# A minibinder against the fimbrial adaptor MrxG

The starting design was a 90-residue minibinder with two helices and four strands, modelled against MrxG, a fimbrial adaptor from Xenorhabdus. Every structure and outcome described here was computed, and none rests on a binding experiment.

Target sequence: MNLLSIKLSKYVLPALFLFGIGSQQIAHANINAKDILLRDVRIKLTVLAPACSIKTEDKNIEVDFGNISNKDLYQHHRTESRNFNLRLEKCDPRVTKSLKIKFSGETSKELPGLLAVKSTARTVGVAIGMEKTDGTPIPFNKTSEFPLLASRDNVIPFRAYVQAEPGALKGKKIGVGQFTAIATFEVNYD

Starting design: MEELRRLIRELIRLVRDEGITVEVNYRNKRIEMMRIGDDRYRLGLSEERMERGRYRYRGLMIFANRDEDNPHPWVPLEDMERLVEEFLES

Predicted starting complex, target first:
């Protein structure tokens, strides 16, 4: 279905719902909806249900490191890990036994496989690492495979940490102010 | 698709300049953009597709350190523009 829907709102918080209606713009795709619906129905009759679906809450993942001490980075070279999960529902173990996940983003030159942190002038000399709960590294830009339990619901746990880059350690040029590091993730299974 | 990309670039300018919150749903792609500060934006990106029994999901992942003044993960404008463009290309 080639429908396009665009919602515009000028107000962000509690008043947004009340004022957003006047700014909505919906571009109707000039497509014969009858033909598309008929084709979609025929496709649904021949397409198997997906093995698992990502829970809505995990469709965009946010990891908060809280306060990070420069002193801890100089002493330990990395922070303690923060746990987060990818939750799957409606899994059918007869169809899929595992899934493939790739985390993608610009990586640190000094720490291959770790996500680069784009500086805001106050955060320099660090990168973001990911690992499994047993400490096994999960490198960015490489596909990893994760087994699924024979259960309708599955939880895949991850850990993330902040690691000091060697150059910044040696030069004593680590700064951790407010930062953001951005990646995408892709989940595949058939 | 080129008209959609042009429209999206216009919507990014409106988010930047007028502080308008934008939600775009096109086929299996969802884009959400909201300005929450100077060069600070909340960005949502997702694509969920099933084709011939194969499932593919793409989503956004943001790592940050939050505080009272910035309680939500954010991206700067340059990253929002790049990510939205890359997301539409595939």
């Amino acid at each position: 279905m080639n429908l396009l829907s665009i919602k515009l709102s000028k107000y962000v918080l509690p008043a947004l719902f009340l004022f957003g209606i006047g700014s909505q713009q919906i571009a109707h795709a000039n497509i014969n909806a009858k033909d598309i619906l008929l084709r979609d129905v025929r496709i649904k009759l021949t397409v198997l249900a997906p093995a698992c679906s990502i829970k809505t809450e995990d469709k965009n993942i946010e990891v908060d490191f809280g306060n990070i001490s420069n002193k801890d980075l100089y002493q330990h070279h990395r922070t303690e890990s923060r746990n987060f999960n990818l939750r799957l529902e409606k899994c059918d173990p007869r169809v899929t036994k595992s899934l493939k996940i790739k985390f993608s983003g610009e990586t640190s030159k000094e720490l291959p496989g770790l996500l680069a942190v784009k500086s805001t002038a106050r955060t320099v000399g660090v990168a973001i690492g990911m690992e499994k709960t047993d400490g096994t590294p999960i490198p960015f830009n490489k596909t990893s495979e994760f087994p699924l339990l024979a259960s309708r619901d599955n939880v895949i746990p991850f850990r993330a940490y902040v690691q000091a880059e060697p150059g910044a350690l040696k030069g004593k040029k680590i700064g951790v102010g407010q930062f953001t590091a951005i990646a995408t993730f892709e989940v595949n299974y058939d | 698709m080129e008209e959609l990309r042009r429209l999206i670039r216009e919507l990014i300018r409106l988010v930047r300049d007028e502080g308008i919150t934008v939600e775009v749903n096109y086929r299996n792609k969802r884009i959400e953009m909201m300005r929450i500060g100077d060069d600070r934006y909340r960005l949502g990106l997702s694509e969920e597709r099933m084709e011939r029994g194969r499932y593919r999901y793409r989503g956004l992942m943001i790592f940050a350190n939050r505080d009272e003044d910035n309680p939500h993960p954010w991206v700067p404008l340059e990253d929002m523009e790049r990510l939205v463009e890359e997301f539409l290309e595939s």

The binder's strand 4 lay between two target segments, pairing through its backbone with Ile61 to Phe65 on one side and Ala181 to Tyr189 on the other. From this strand, binder Met61 and Phe63 reached into a hydrophobic groove, while binder Tyr57 rested against target Ile54, Lys59 and Phe185. The binder's strand 1 ran alongside the target's N-terminal segment. Salt bridges flanked the groove, including binder Glu48 with target Lys59 and binder Arg42 with target Glu62.

Each mutant was made from the incumbent, the best design up to that point, and compared with it.

## Strand 1 and the edges of the groove

Ile20→Val + Val22→Thr + Glu48→Arg made the design far less likely to bind, by the model. In the incumbent, binder Ile20 had only grazed target Leu8 to Lys10, Val22 had rested on target Leu8, and Glu48 had paired with target Lys59. The mutant could not be placed reliably on the target, so its contacts were unknown. A positive charge facing a lysine and a hydroxyl facing a leucine were both plausible costs, but their effects could not be separated.

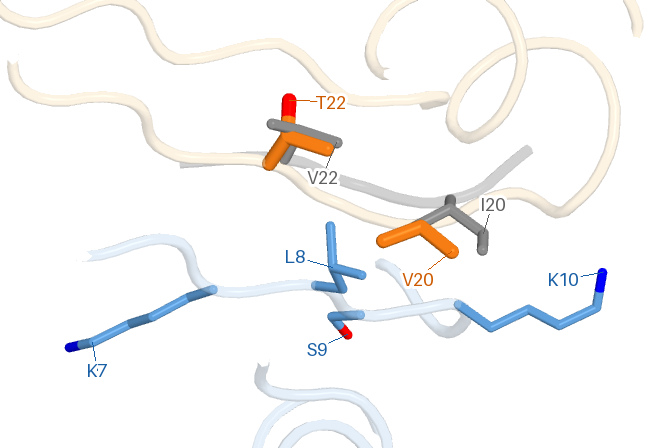
Ile20→Val and Val22→Thr overlaid on the incumbent's pose near target Lys7 to Lys10, with old side chains in gray, new ones in orange and target residues in blue. These views use one predicted model apiece and draw its polar contacts as dashes; the description keeps to bonds found in a majority of the models.

Asn65→Thr left the modelled interface about as good as before and was not kept. In the loop after strand 4, both residues touched target Phe179 and hydrogen-bonded to the backbone of target Gly177 and Phe179. Threonine added contact with target Ile68, while binder Arg66 lost its salt bridge to target Glu62. Either small polar side chain appeared to suit the site.

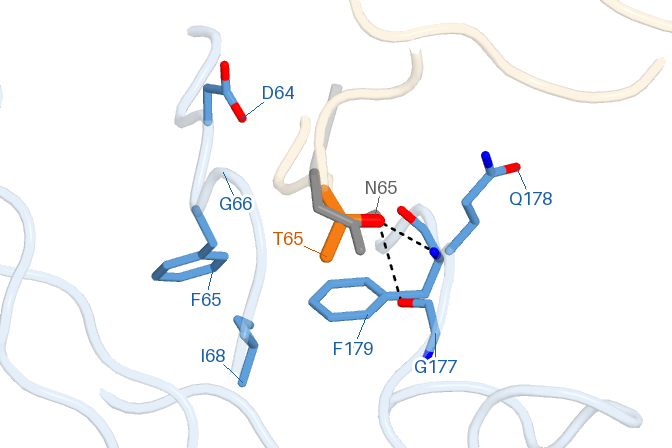
Asn65→Thr among target Ile68, Gly177, Gln178 and Phe179.

With Glu23→Gln, predicted binding was essentially unchanged, and the incumbent stayed. This strand 1 residue stopped packing against target Lys7 but kept its backbone hydrogen bond to it, which suggested that the negative charge contributed little in this pose.

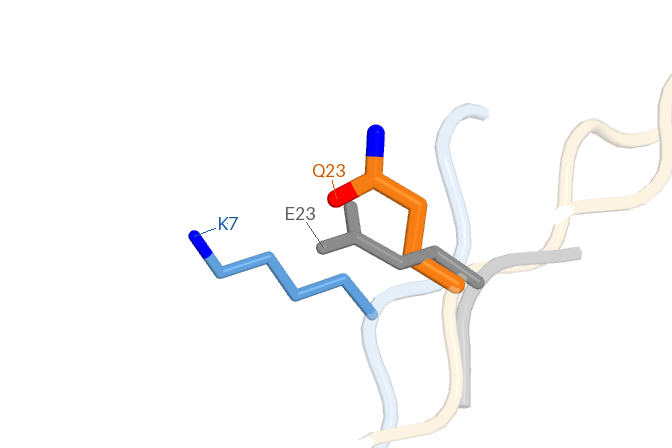
Glu23→Gln beside target Lys7.

Glu18→Ser caused the modelled interface to deteriorate. The backbone of Glu18, in helix 1, had hydrogen-bonded to target Lys10, whereas serine made no lasting contact. Binder Thr21 also lost its backbone pairing with target Ser9, and binder Met61 and Arg66 lost contacts with target Met130 and Glu62, respectively. Because serine has the same backbone atoms, the effect was probably indirect, perhaps through the positioning of the helix end.

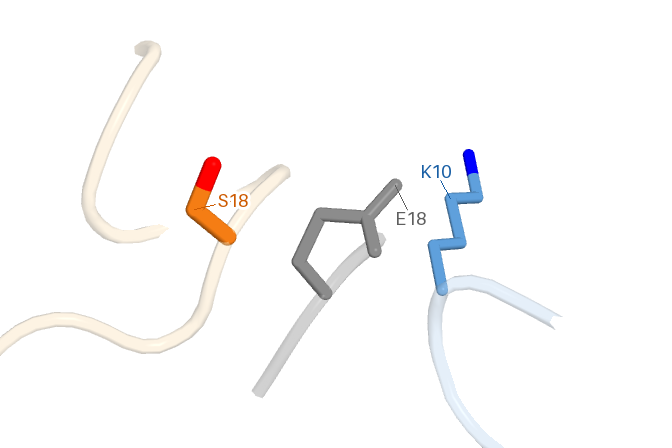
Glu18→Ser beside target Lys10.

## Strand 4 and the loop that follows it

The mutant Glu23→Asp + Arg56→Met + Phe63→Tyr was less likely to bind, by the model. Binder Asp23 lost hold of target Lys7, and binder Met56 still touched target Glu186 but could not form arginine's salt bridge. Binder Tyr63 kept most of phenylalanine's hydrophobic neighbours, losing target Met130. Burying a hydroxyl among nonpolar groups is often costly, but other contacts with the target's N-terminal segment disappeared too, and no single mutation could be blamed.

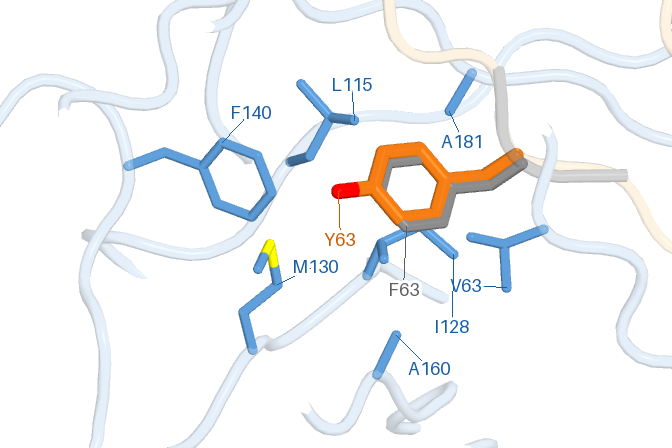
Phe63→Tyr among target Val63, Leu115, Ile128, Met130, Phe140, Ala160 and Ala181.

Tyr57→His improved the modelled interface, and this mutant became the incumbent. Like tyrosine, histidine lay against target Ile54, Lys59 and Phe185 and hydrogen-bonded to the backbone of target Lys59 and Val187. The differences lay elsewhere: binder Arg40 and Leu60 gained hydrogen bonds to target Gln178 and Asn60, respectively, and binder Met61 reached target Phe185, while a few other contacts lapsed. A smaller side chain may have let the strand settle better, though the contacts at position 57 did not themselves explain the gain.

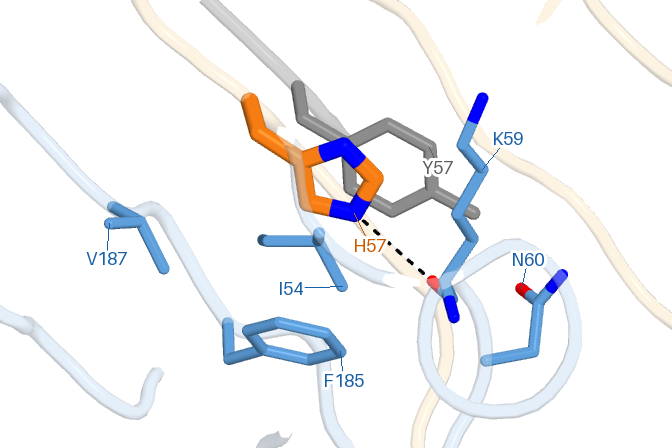
Tyr57→His with target Ile54, Lys59, Asn60, Phe185 and Val187.

His57→Thr was about as likely to bind as the incumbent, by the model, so histidine remained. Threonine kept contact with target Ile54, Lys59 and Val187. It gave up target Phe185 and the hydrogen bond to the Lys59 backbone, gaining packing and a hydrogen bond with target Tyr189. A ring therefore seemed dispensable here.

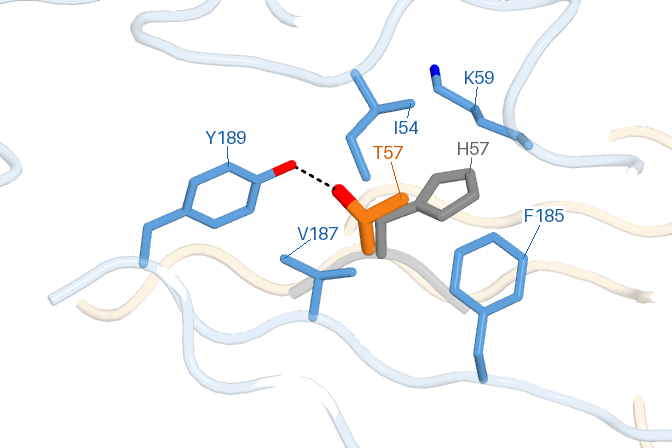
His57→Thr with target Ile54, Lys59, Phe185, Val187 and Tyr189.

Arg66→Lys made no appreciable difference to the modelled interface and was set aside. In the incumbent, this loop arginine formed a salt bridge with target Asp64 and a backbone hydrogen bond with target Gly66. Lysine lost both, although it still touched that glycine and its backbone still bonded to the aspartate. Binder Trp74 gained contact with target Gln178. The salt bridge was apparently worth little or easily offset.

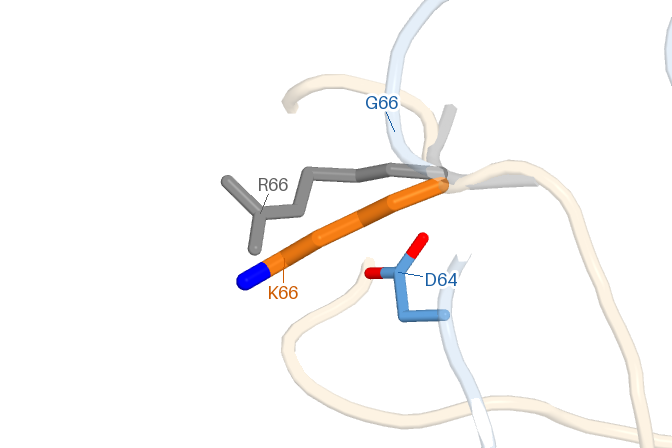
Arg66→Lys near target Asp64 and Gly66.

## Helix 1 and positions across the sheet

After Glu3→Tyr, predicted binding stayed level and the incumbent stood. Neither side chain at this helix 1 position made steady contact with the target, so the aromatic ring presumably had nothing to add.

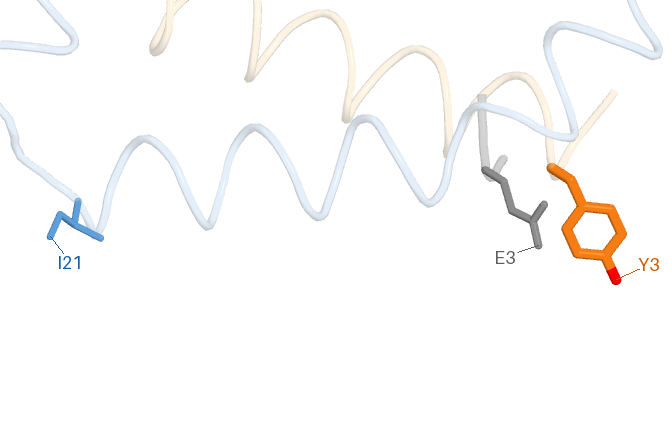
Glu3→Tyr with target Ile21.

Arg6→Lys + Val24→Leu + Val75→Ala was likewise neutral in the model and was not carried forward. Binder position 6 stayed out of the interface. In strand 1, Leu24 settled against target Ile6, which valine had only brushed, while Ala75, in a binder loop, lost most of valine's contact with target Ile182. The gain and loss may have cancelled, or each may have been unimportant.

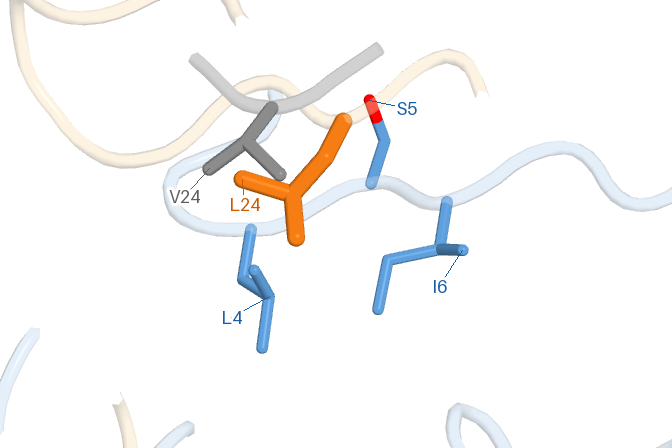
Val24→Leu beside target Leu4, Ser5 and Ile6.

With Leu4→Met + Thr21→Leu + His57→Glu, the modelled interface deteriorated. Binder Met4 made fuller contact with target Leu4, and binder Leu21 preserved the backbone bond to target Ser9. Binder Glu57 gained a salt bridge to target Lys59 and hydrogen bonds to target Ile54 and Tyr189, but left target Phe185. Threonine had left that phenylalanine without penalty, so this loss alone was a poor explanation. Stripping water from a partly buried carboxylate might have cost more than the new bonds repaid, although the glutamate was never tested alone.

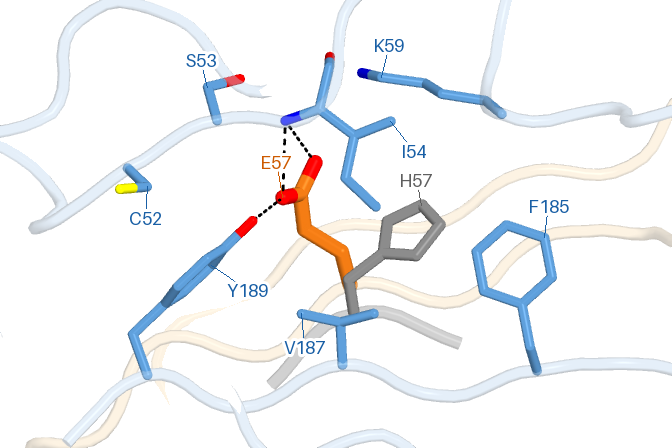
His57→Glu among target Ser53, Ile54, Lys59, Phe185, Val187 and Tyr189.

## The middle of strand 4 and its surroundings

Ile62→Val made the design more likely to bind, by the model, and joined His57 in the incumbent. Both residues paired through the backbone with target Ile61 and Val63, and neither side chain packed appreciably on the target. The new contact was a distant salt bridge, from binder Glu18 to target Lys10, so local contacts offered no explanation. Valine may simply have kept the β-branching that favors a strand while taking less room.

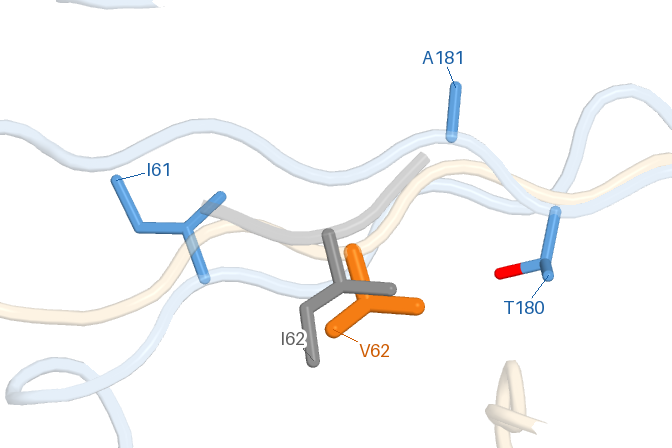
Ile62→Val near target Ile61, Thr180 and Ala181.

Val62→Arg made the modelled interface deteriorate sharply. Arginine kept the backbone pairing, touched target Glu62 and Ile182, and formed a salt bridge with that glutamate. Meanwhile binder Arg42 lost its packing on the same glutamate, binder Pro73 left target Asp64, and binder Arg27 lost its backbone bond to target Leu3. The long, charged side chain probably crowded an already occupied region, a reminder that a new salt bridge need not help an interface.

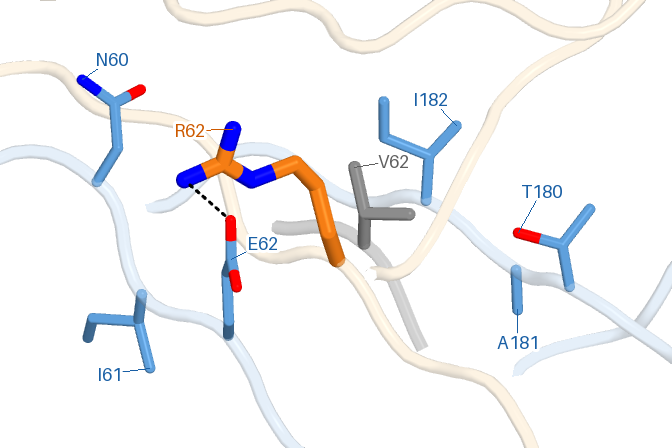
Val62→Arg with target Asn60, Ile61, Glu62 and Thr180 to Ile182.

Tyr26→Ser + Leu45→Trp + Pro73→Asn gave a mutant far less likely to bind, by the model. Binder Tyr26 had lain against target Asn2 and Leu4, the backbone of binder Leu45 had bonded to target Asn60, and binder Pro73 had covered target Glu62 to Asp64. No trustworthy arrangement of the complex emerged. Removing a ring from strand 1, adding bulk to strand 3 or loosening the loop could each have contributed.

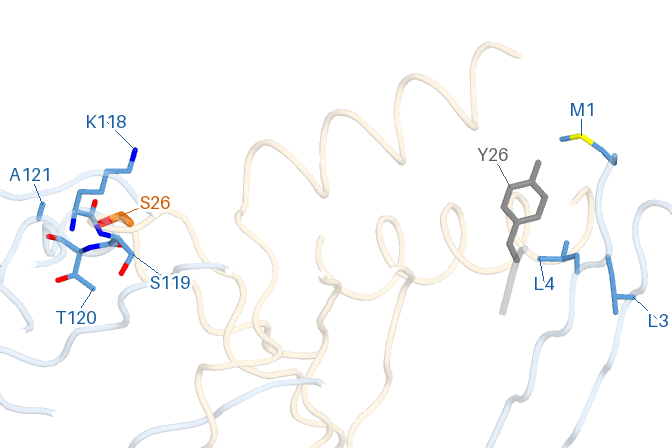
Tyr26→Ser overlaid on the incumbent's pose, with target Met1, Leu3, Leu4 and Lys118 to Ala121.

Met34→Gln neither improved nor worsened the modelled interface appreciably, and methionine was retained. This strand 2 position had no persistent target contact in either form. Binder Glu18, Ile20 and Thr21 lost contacts with target Lys10, Leu8 and Ser9, respectively, suggesting that these particular interactions were expendable.

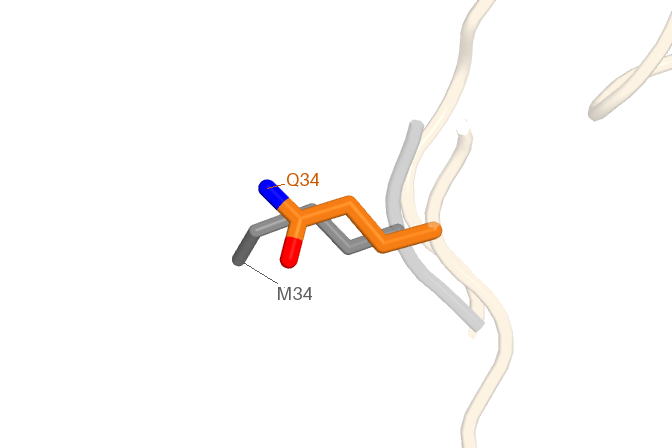
Met34→Gln, with no target residue near enough to be drawn.

With Leu11→Asp + Phe63→Leu + Ala64→Ser, the modelled interface improved, and all three mutations were kept. In helix 1, Leu11 had touched target Ile6, whereas Asp11 formed a salt bridge with target Lys34. Binder Leu63 stayed against target Val63, Phe65 and Ala181 but no longer reached target Leu115, Ile128 or Phe140. Binder Ser64 preserved alanine's backbone pairing and added contact with target Thr180.

The pose also shifted. Contacts with target Leu8 to Lys10 were lost, binder Tyr26 met target Val41, and binder Tyr55 gained contacts with target Ser53 and Ile54. The benefit may have come from this rearrangement, and it could not be assigned to any one mutation.

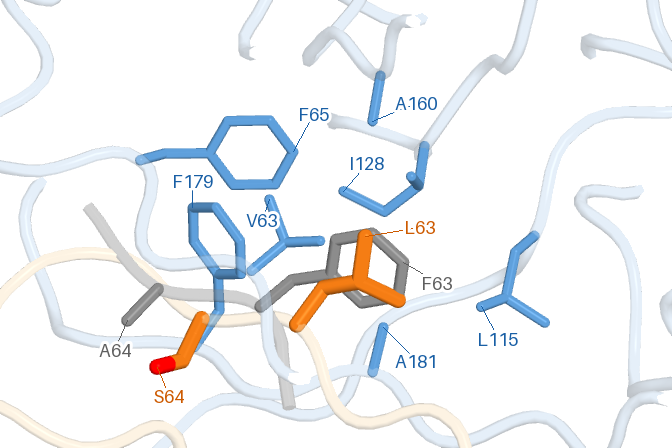
Phe63→Leu and Ala64→Ser among target Val63, Phe65, Leu115, Ile128, Phe179 and Ala181.

## The whole interface

That mutant was the best design overall, carrying Leu11→Asp + Tyr57→His + Ile62→Val + Phe63→Leu + Ala64→Ser.

Final design: MEELRRLIREDIRLVRDEGITVEVNYRNKRIEMMRIGDDRYRLGLSEERMERGRYRHRGLMVLSNRDEDNPHPWVPLEDMERLVEEFLES

By the model, it was far more likely to bind than the starting design, and its interface was predicted with confidence. Strand 4 still occupied the groove, while strand 1 now lay against target Leu38 and Val41 to Ile43.

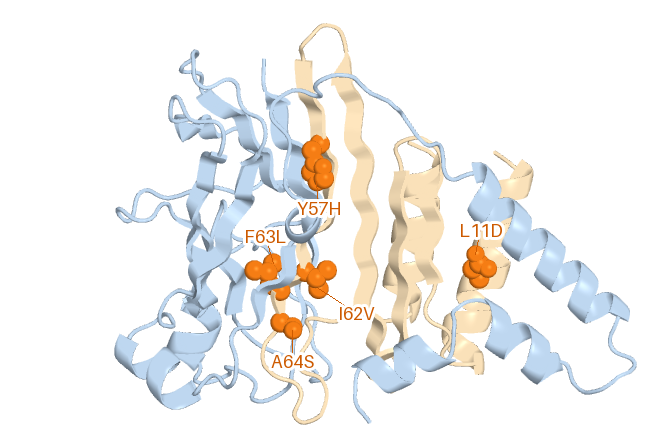
The final complex, with the target in pale blue, the binder in pale orange and side chains that differ from the start as orange spheres.

The predictions favored a binder built around a strand, positions 55 to 64, whose backbone paired with both walls of the MrxG groove. Hydrophobic side chains at binder positions 61 and 63 faced inward: methionine, never varied, and leucine, which arrived together with Asp11 and Ser64. Position 62 did best with compact valine, and position 57 with a modest, neutral polar residue, histidine or threonine. Asparagine and threonine served equally at position 65. Around this core, binder Asp11, Glu23, Arg42, Glu48 and Asp79 complemented target Lys34, Arg42, Glu62, Lys59 and Lys118, respectively, although the separate worth of these pairs was not established.

The predictions disfavored arginine at binder position 62 and, in the earlier pose, serine at 18. Glutamate at 57, tyrosine at 63, charge reversal at 48 and the changes at 26, 45 and 73 occurred only in unfavorable combinations, which made them choices to treat with caution.